Q: Which surface of the target does this binder cover? The target is a DUF4304 domain-containing protein from Chloroflexota, and the binder is a 93-residue minibinder.
Target sequence: MKKANFERLIKKTFLSLETKFGFKKIKTEYHSGGVIVCFQNPTTEVILNYEIGEFPWVTIADINNPEIDRTSLDWLLVELGERKTPTTDEVFLPARMDDAQLEVELQKRSAQLLRFGADFLKGDFTLLPKLQKRAEDYLAECKKIADRYTIKS
Starting binder sequence: MIEIIDTDEGRILEIRLVDENGKVLAAQKVSRDFILEEFDLSEEELKEFLGEELPVGLSEILDLLAAGESPDRVLFFAIAKIIKYLKKKKEKR

The predicted pose of the binder on its target:
């Protein structure tokens, strides 16, 4: 997708963050394989990470407590029972979205963020430590899986 | 990005996490023979699977690194996803 078309899509798709929750887009950073878009209000940062042809990745951070790592929208959905497994446990093959598929997926992510992430968007991070614990436990499980095949030195 | 190098007479797969400039941030050696045995794969089948697009999203890798995860932990995550991918591919056969 051309940069100008992507910028229009992001502005349209995430307008409600700005109008309903006081967010501003503070950064758009392009790299060779994708783009990072950051939105902030006084309490919350929302980060969209998109690598071309892959699934758009949305994370949420408490900017007033940076000692606590950010979490993904997927971990929030799992905690709330809206998703059985995290996206990281799925295989998205083929993951080559065309522009229309990307638009649909971004709209879905925005709607999920507004509906299920509203507490975070308002600065209520009560659930954040629990979501980080889930993510940490998942990374530990990944290490156990990898260790089975790793040649010890 | 994730690179896989088949080395040492084909007995070892070296899986590397590399940055935009090709600098190796982390590397792990995995037993090719154990993978072939565990998943009941021929060398040709494994080469075919590894020649496809790997199921490790670069967005997710970059997010983990930006969150301060060590390159070694990110690489373990990537290896685990590759193993899960091989399991799913075998099940579909």
């Amino acid at each position: 997708m051309k940069k100008a078309n992507f910028e229009r899509l992001i502005k349209k798709t995430f307008l409600s963050l700005e109008t309903k929750f006081g967010f501003k887009k503070i950064k758009t950073e392009y790299h060779s394989g994708g783009v990072i878009v950051c939105f902030q209000n006084p309490t919350t940062e929302v980060i969209l990470n998109y690598e071309i042809g892959e699934f758009p990745w949305v994370t949420i951070a408490d900017i007033n407590n940076p000692e606590i790592d950010r979490t993904s929208l997927d971990w929030l959905l799992v905690e709330l029972g809206e998703r059985k497994t995290p996206t990281t446990d799925e295989v998205f093959l083929p993951a080559r979205m065309d522009d229309a598929q990307l638009e649909v997926e971004l709209q879905k992510r925005s709607a999920q963020l507004l509906r299920f992430g509203a507490d975070f968007l308002k600065g209520d991070f009560t659930l954040l430590p629990k979501l980080q614990k889930r993510a940490e436990d998942y990374l530990a499980e990944c290490k156990k899986i990898a260790d089975r095949y790793t040649i010890k030195s | 990005m994730i690179e896989i190098i088949d080395t040492d007479e084909g007995r070892i797969l070296e899986i590397r996490l590399v940055d935009e400039n090709g600098k190796v941030l982390a590397a792990q050696k995995v037993s090719r023979d154990f993978i072939l045995e565990e998943f009941d794969l021929s060398e040709e089948e494994l080469k075919e699977f590894l020649g496809e697009e790997l199921p490790v999203g670069l967005s997710e890798i970059l997010d983990l690194l930006a969150a301060g995860e060590s390159p070694d932990r990110v690489l373990f995550f990537a290896i685990a996803k590759i193993i899960k991918y091989l399991k799913k591919k075998k099940e579909k056969r």

A: It covers a mixed surface. One part is a target helix offering Y138, L139, C142, I145, A146 and Y149, a largely greasy strip with charged E136, K143 and R148 around it. Just beyond lies the strand-like end at I151. The other part is a polar patch with E51, E54, W57 and R70. The binder lays strand 3 and helix 1 near Y149 and I151, helix 3 over the polar patch, and helix 4 along the greasy strip. Nothing here has been tested at the bench: the structures and the outcomes alike are computed predictions.

Q: Start with E38P/Y85F, one replacement on helix 1 and one on helix 4. Does it strengthen the binding of the binder to the target?

A: No, predicted binding gets much weaker, so the starting design remains the current lead. There, E38 forms a salt bridge with the target's R148 and a hydrogen bond to Y149, while Y85 rests against V91 and L93. The mutant's pose is too uncertain to read new contacts. Proline has no acidic group for R148 and tends to disrupt helices, which probably hurts, though Y85F changes at the same time.

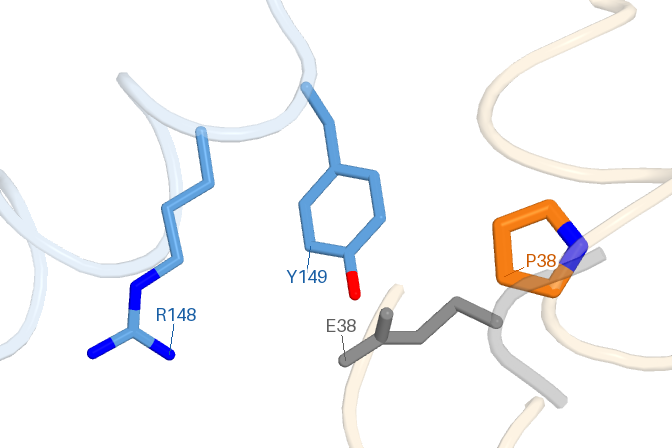
Close-up of E38P near the target's R148 and Y149, with the old side chain gray, the new one orange and the target's residues blue. The close-ups each come from a single predicted structure, whose polar contacts are dashed; only those that persist from model to model count as bonds in the text.

Q: Next, E60A/R73M/I83L, with E60 on helix 3 and the others on helix 4. Any binding benefit?

A: None. It's a predicted liability, a plain one, and the lead is unchanged. E60 leans on W57, and A60 hardly reaches it. R73 has a salt bridge with the target's E136; M73 keeps the contact with L139 and adds K143, but cannot pair with that acid. L83 keeps Y149 and loses I145. The lost charge pair is a likely contributor, but the three replacements can't be separated.

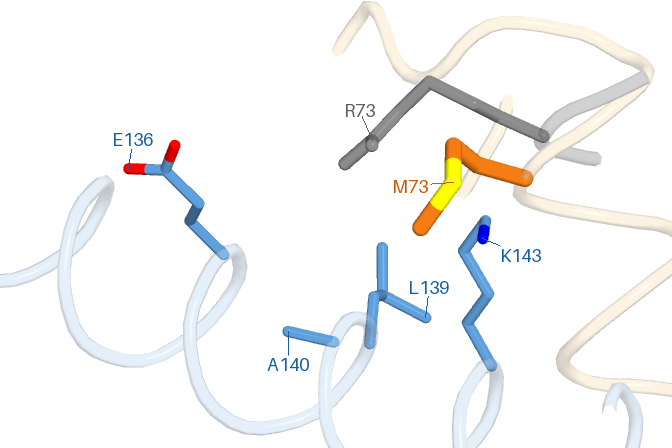
Close-up of R73M beside the target's E136, L139 and K143.

Q: What about S31T, alone, on strand 3? Does this mutant bind the target less well than the current lead?

A: Yes, much less well by prediction, so S31 stays. S31 pairs backbone to backbone with the target's Y149 and touches I151. No reliable pose emerges for T31. Threonine keeps the hydroxyl and adds a methyl group, so the extra bulk may be unwelcome, but the contacts don't settle it.

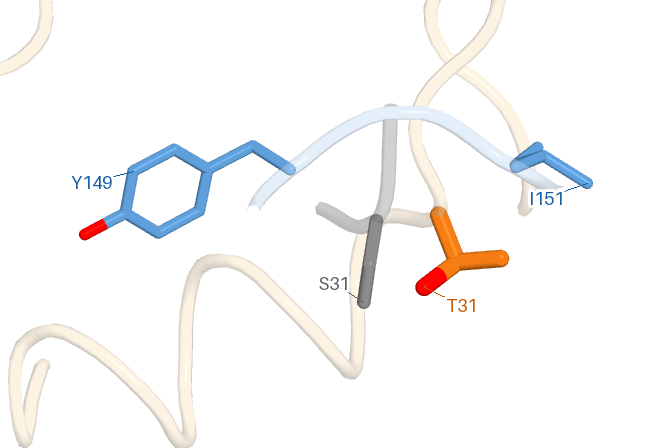
Close-up of S31T near the target's Y149 and I151.

Q: Then F34W/P55S/I83V, spread over helix 1, a loop and helix 4. Does it make this binder a weaker binder of the target?

A: Yes, much weaker in the models, and the lead stands. F34 sits against the target's R148 and Y149, I83 fills space by I145 and Y149, and P55 has only a marginal contact with V91. The mutant's placement is not trustworthy enough to show what replaces them. Tryptophan is larger than phenylalanine and valine smaller than isoleucine, so either could upset the fit; the trial doesn't say which matters.

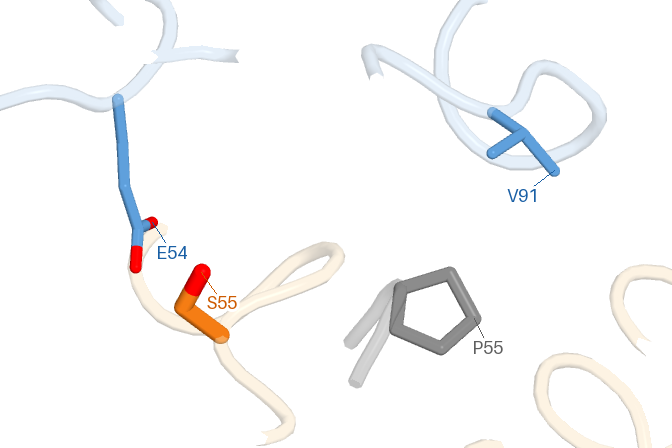
Close-up of P55S near the target's E54 and V91, with the mutant laid onto the earlier design's pose.

Q: Does S59A, a single replacement on helix 3, strengthen the binding?

A: Yes, it is predicted to strengthen binding, and S59A becomes the current lead. S59's side chain hydrogen-bonds to the backbone of the target's E51, and that bond goes. A59 still touches E51 and W57, adds N49, and keeps its own backbone's hydrogen bond to E54. A small, nonpolar side chain seems to suit this spot, perhaps because no hydroxyl has to be buried.

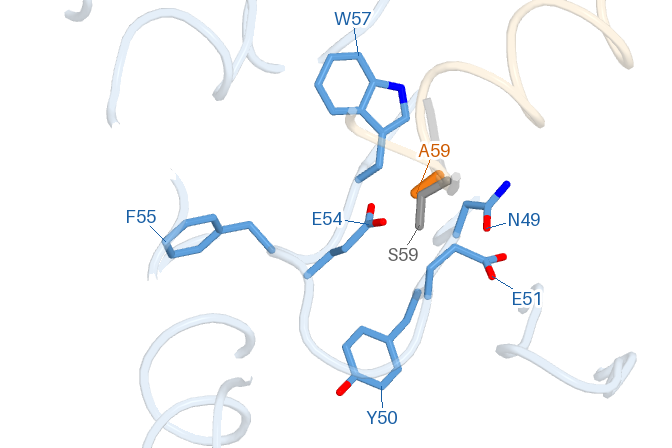
Close-up of S59A among the target's N49, E51, E54 and W57.

Q: On that lead, any binding benefit from G57K/A66Q/A80L, in a loop, helix 3 and helix 4?

A: None. It's a large liability by prediction, and the S59A design stays in front. A80 nestles against the target's C142 and I145; G57 and A66 only graze E54 and R70. The mutant has no dependable pose. All three replacements add bulk, and leucine may be too big for the snug site at 80, but the blame can't be divided.

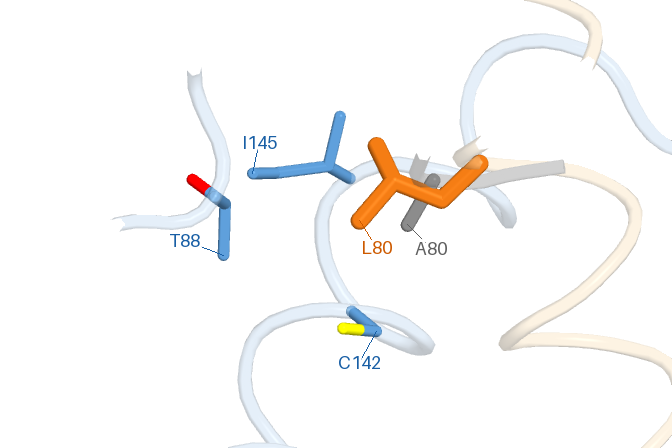
Close-up of A80L near the target's C142 and I145.

Q: E69 is in a loop beside acidic target residues. Does the E69L mutant bind less well than the current lead?

A: Yes, far less well according to the predictions, so E69 is kept. E69 carries the same charge as the nearby D69 and E136 of the target, yet it also touches L139. L69 keeps that touch and removes the clash of charges. Elsewhere, the hydrogen bonds from the backbones of L58 and A59 to E54 disappear. That loss may contribute, but the contacts don't explain so large a drop.

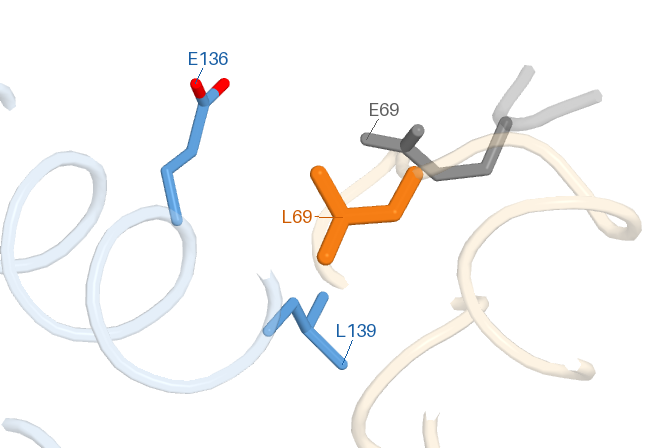
Close-up of E69L beside the target's E136 and L139.

Q: Does L62M/A67P/F76L, two replacements on helix 3 and one on helix 4, make a weaker binder?

A: Yes, a much weaker one is predicted, and the lead doesn't change. L62 touches the target's E51, A67 skims D69 and R70, and F76 covers K143 and A146. The new pose is too unsure to compare. Proline within a helix is a plausible culprit, but the other two replacements come with it.

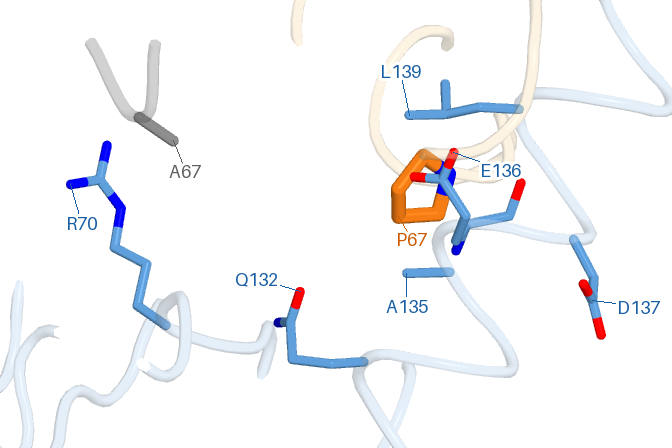
Close-up of A67P near the target's R70, E136 and L139, with the mutant laid onto the earlier design's pose.

Q: E60D/I79L/I83V makes modest changes on helices 3 and 4. Does it strengthen binding?

A: No, predicted binding gets much weaker, and the lead holds. E60 lies against the target's W57 and T87, I79 against A146, and I83 against I145 and Y149. No believable pose shows how the new side chains sit. D60 and V83 are both shorter, so lost reach is possible, but the contacts can't confirm it.

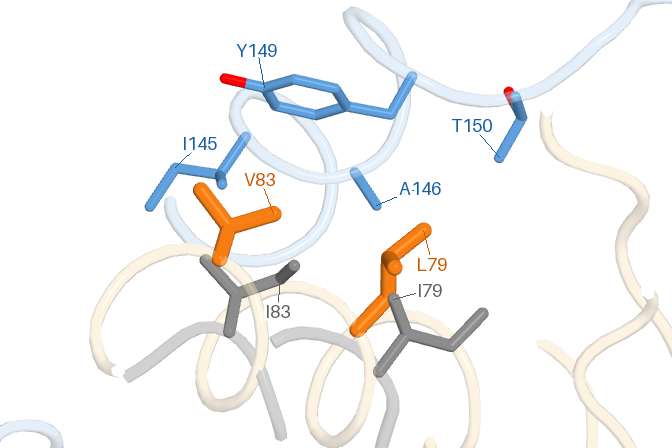
Close-up of I83V and I79L near the target's I145, A146 and Y149.

Q: Any binding benefit from L62N/A80I, on helices 3 and 4?

A: None. It's a serious liability in the predictions, and the S59A lead remains. L62 rests on the target's E51, and A80 on C142 and I145. Again the modelled pose can't be relied on. Asparagine swaps a greasy side chain for a polar one, and isoleucine adds bulk at 80; either could be harmful.

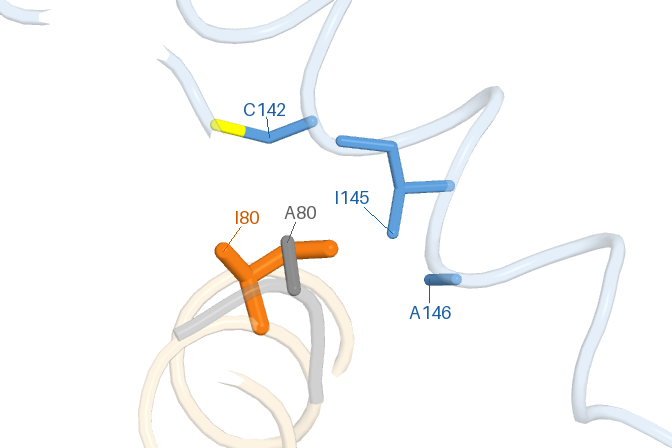
Close-up of A80I near the target's C142, I145 and A146.

Q: Does F76S/K84L, both on helix 4, bind less well than the current lead?

A: No, it is predicted to bind better, and both replacements are carried forward with S59A. S76 keeps F76's contact with the target's K143 but gives up A146. K84 hydrogen-bonds to Y138, whereas L84 only brushes I145. Elsewhere, Q28 and V30 now reach T150, and F77 reaches C142. Those gains may help, but the direct contacts alone don't explain the improvement or say which replacement drives it.

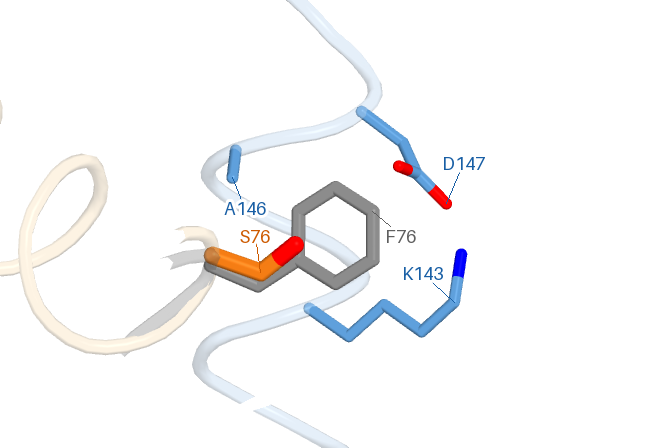
Close-up of F76S near the target's K143 and A146.

Q: From that lead, does V30F/F34K/P55F make a weaker binder?

A: Yes, weaker by prediction, so none of it is kept. F30 holds V30's contacts with the target's Y149 and T150. F34 covers R148 and Y149, but K34 finds no lasting partner. F55 trades F92 for E54 and R96. E38 also loses its salt bridge with R148. Putting a positive lysine near R148 is a likely drawback, though it isn't tested alone.

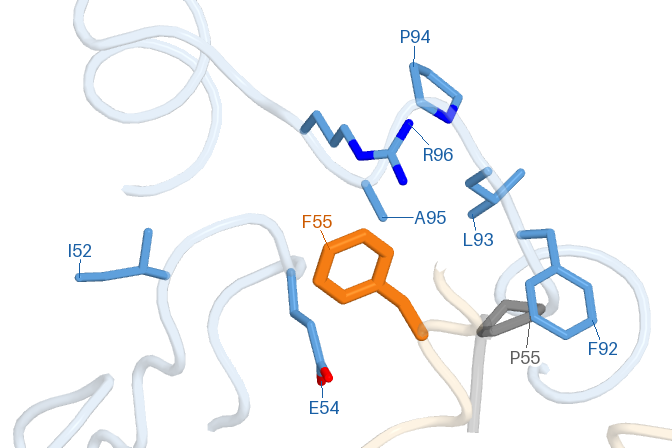
Close-up of P55F among the target's E54, F92 and R96.

Q: Does L58R/E69K/I83M, on helix 3, a loop and helix 4, strengthen the binding?

A: Yes, stronger binding is predicted, and all three join the current lead. L58 touches the target's E51 and E54; R58 does too, adding salt bridges with both and a side-chain hydrogen bond to the backbone of I52. K69 turns E69's like-charge conflict into salt bridges with D69 and E136, still touching L139. M83 keeps Y149 but drops I145. The new positive charges facing acids probably help, though the shares are unknown.

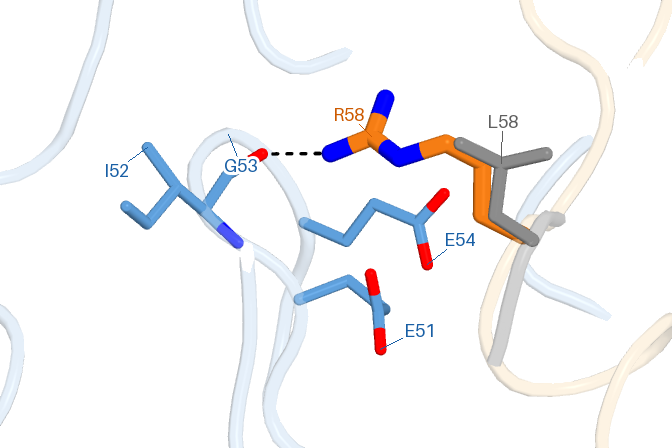
Close-up of L58R near the target's E51, I52 and E54.

Q: Any binding benefit from D63N/K69A, on helix 3 and in the loop?

A: None. It's a predicted liability, and the lead stays put. D63 has a salt bridge with the target's R70, which N63 replaces with contacts to W57 and T59. K69's salt bridges with D69 and E136 vanish, and A69 scarcely meets L139. Both replacements remove a charge that has an opposite partner, a likely reason for the loss.

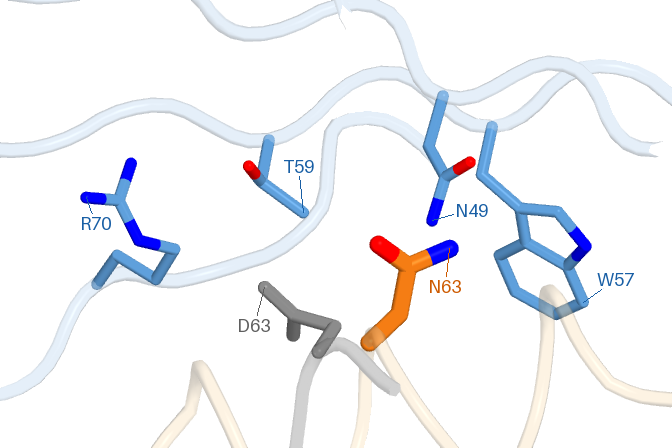
Close-up of D63N near the target's W57, T59 and R70.

Q: Does the K81V mutant, changed only on helix 4, bind less well than the current lead?

A: No, just as well by prediction, so K81 is retained. K81 lies against the target's T87, while V81 moves to V91. Small gains and losses elsewhere, including Q28's lost hydrogen bond to T150, seem to balance. This site apparently doesn't depend on a positive charge.

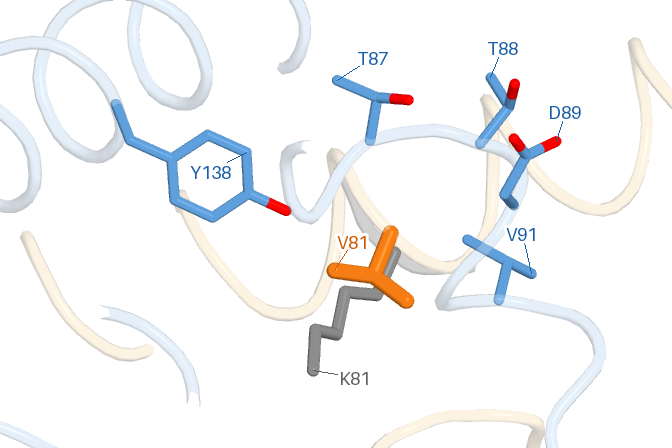
Close-up of K81V near the target's T87 and V91.

Q: Does F39M, on helix 1, make this a weaker binder?

A: No, predicted binding is essentially unchanged, and F39 stays in the lead. Both F39 and M39 sit against the target's Y149. The mutant loses E38's hydrogen bond to Y149 but regains S31's backbone pairing with it. Either greasy side chain appears to serve here.

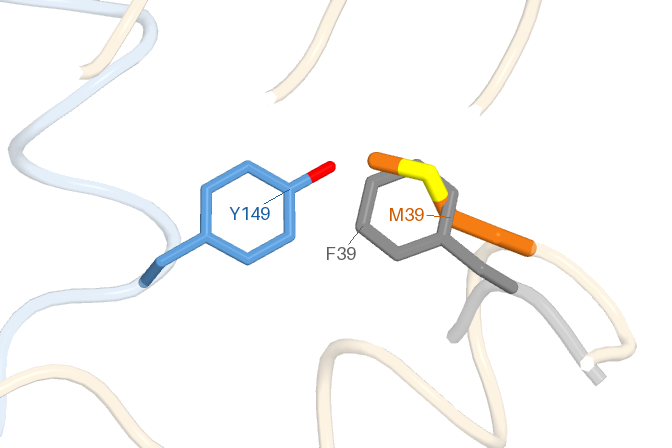
Close-up of F39M beside the target's Y149.

Q: Does E38S/R58L/D63E, one replacement on helix 1 and two on helix 3, strengthen the binding?

A: No, binding is predicted to get much weaker, and the lead is untouched. S38 loses the salt bridge with the target's R148 and barely meets Y149. L58 gives up the salt bridges with E51 and E54. E63 keeps the one with R70 and even gains hydrogen bonds to N49 and T59. Lost charge pairs at 38 and 58 look like the likelier cause, but no single replacement is isolated.

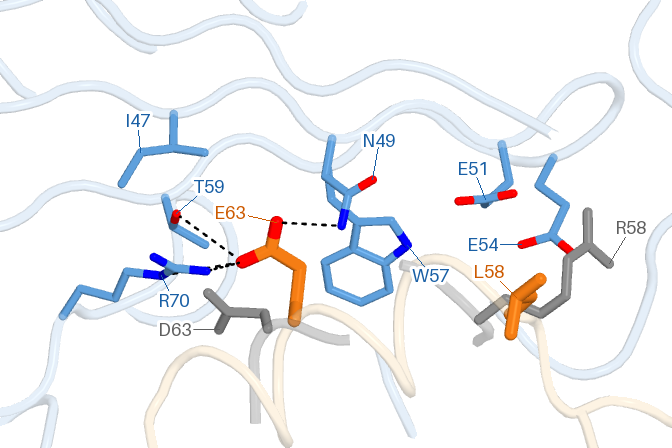
Close-up of D63E and R58L near the target's N49, E51, E54 and R70.

Q: Any binding benefit from E20L/F39W, in a loop and on helix 1?

A: No benefit, no harm, according to the predictions, so neither is adopted. E20 hardly meets the target's H31 and S32, while L20 settles on H31. W39 has less contact with Y149 than F39 does. R58 also loses its salt bridge with E54, while S31 regains its backbone pairing with Y149. These changes may offset one another.

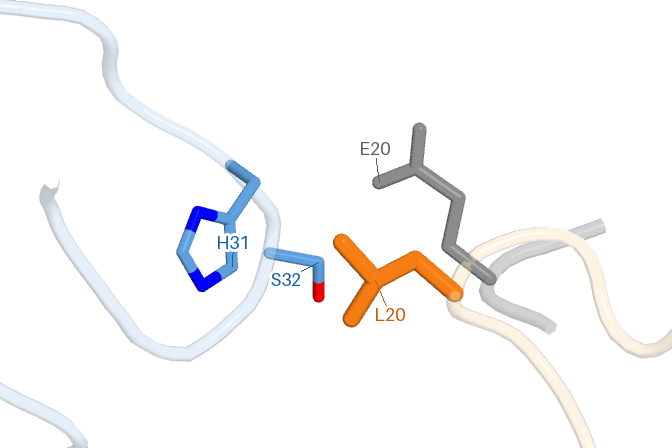
Close-up of E20L near the target's H31 and S32.

Q: Which design is best overall?

A: The lead carrying S59A, F76S/K84L and L58R/E69K/I83M. Its binding is predicted to be far stronger than the starting design's, and its modelled interface is confident.
Final binder sequence: MIEIIDTDEGRILEIRLVDENGKVLAAQKVSRDFILEEFDLSEEELKEFLGEELPVGRAEILDLLAAGKSPDRVLSFAIAKIMLYLKKKKEKR

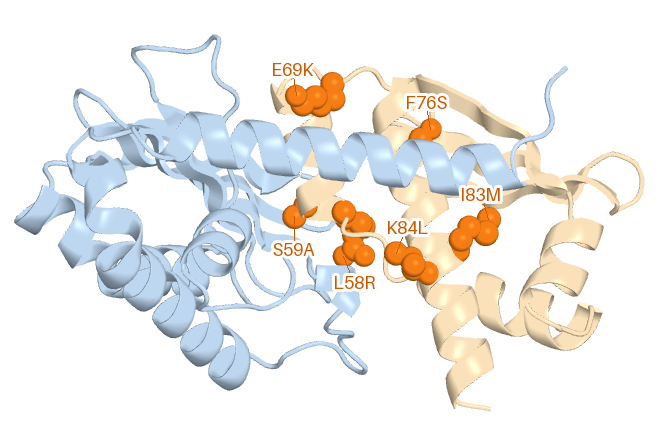
The whole final complex, with the target pale blue, the binder pale orange and the side chains that differ from the start shown as orange spheres.

Q: So what does this target want from a binder?

A: The predictions favor charges placed opposite their partners. Positive side chains at 58, 69 and 73 face the target's acids E51, E54, D69 and E136; negative ones at 38 and 63 face R148 and R70. Mutants that remove these pairs do worse, though always in combination. At 69, lysine is in the best design, while leucine alone is much worse.

Around Y149, the predictions favor greasy side chains at 34, 39 and 83. Position 39 tolerates methionine, and tryptophan in a pair; 83 has methionine in the best design, while leucine and valine appear only in losing combinations. Along the helix, F77 covers Y138, L139 and C142, and A80 sits by C142 and I145. Small residues look safest at 80 and 59: alanine at 59 helps on its own, while larger residues at 80 appear only in poor combinations. S31 is best left alone, since even threonine costs a lot.

What to avoid, then, is bulk at 31 and probably at 80, lysine near R148, and unpaired charges or lost salt bridges. Proline inside a helix is also suspect, though it is never tested by itself. Position 81 is freer, accepting lysine or valine about equally.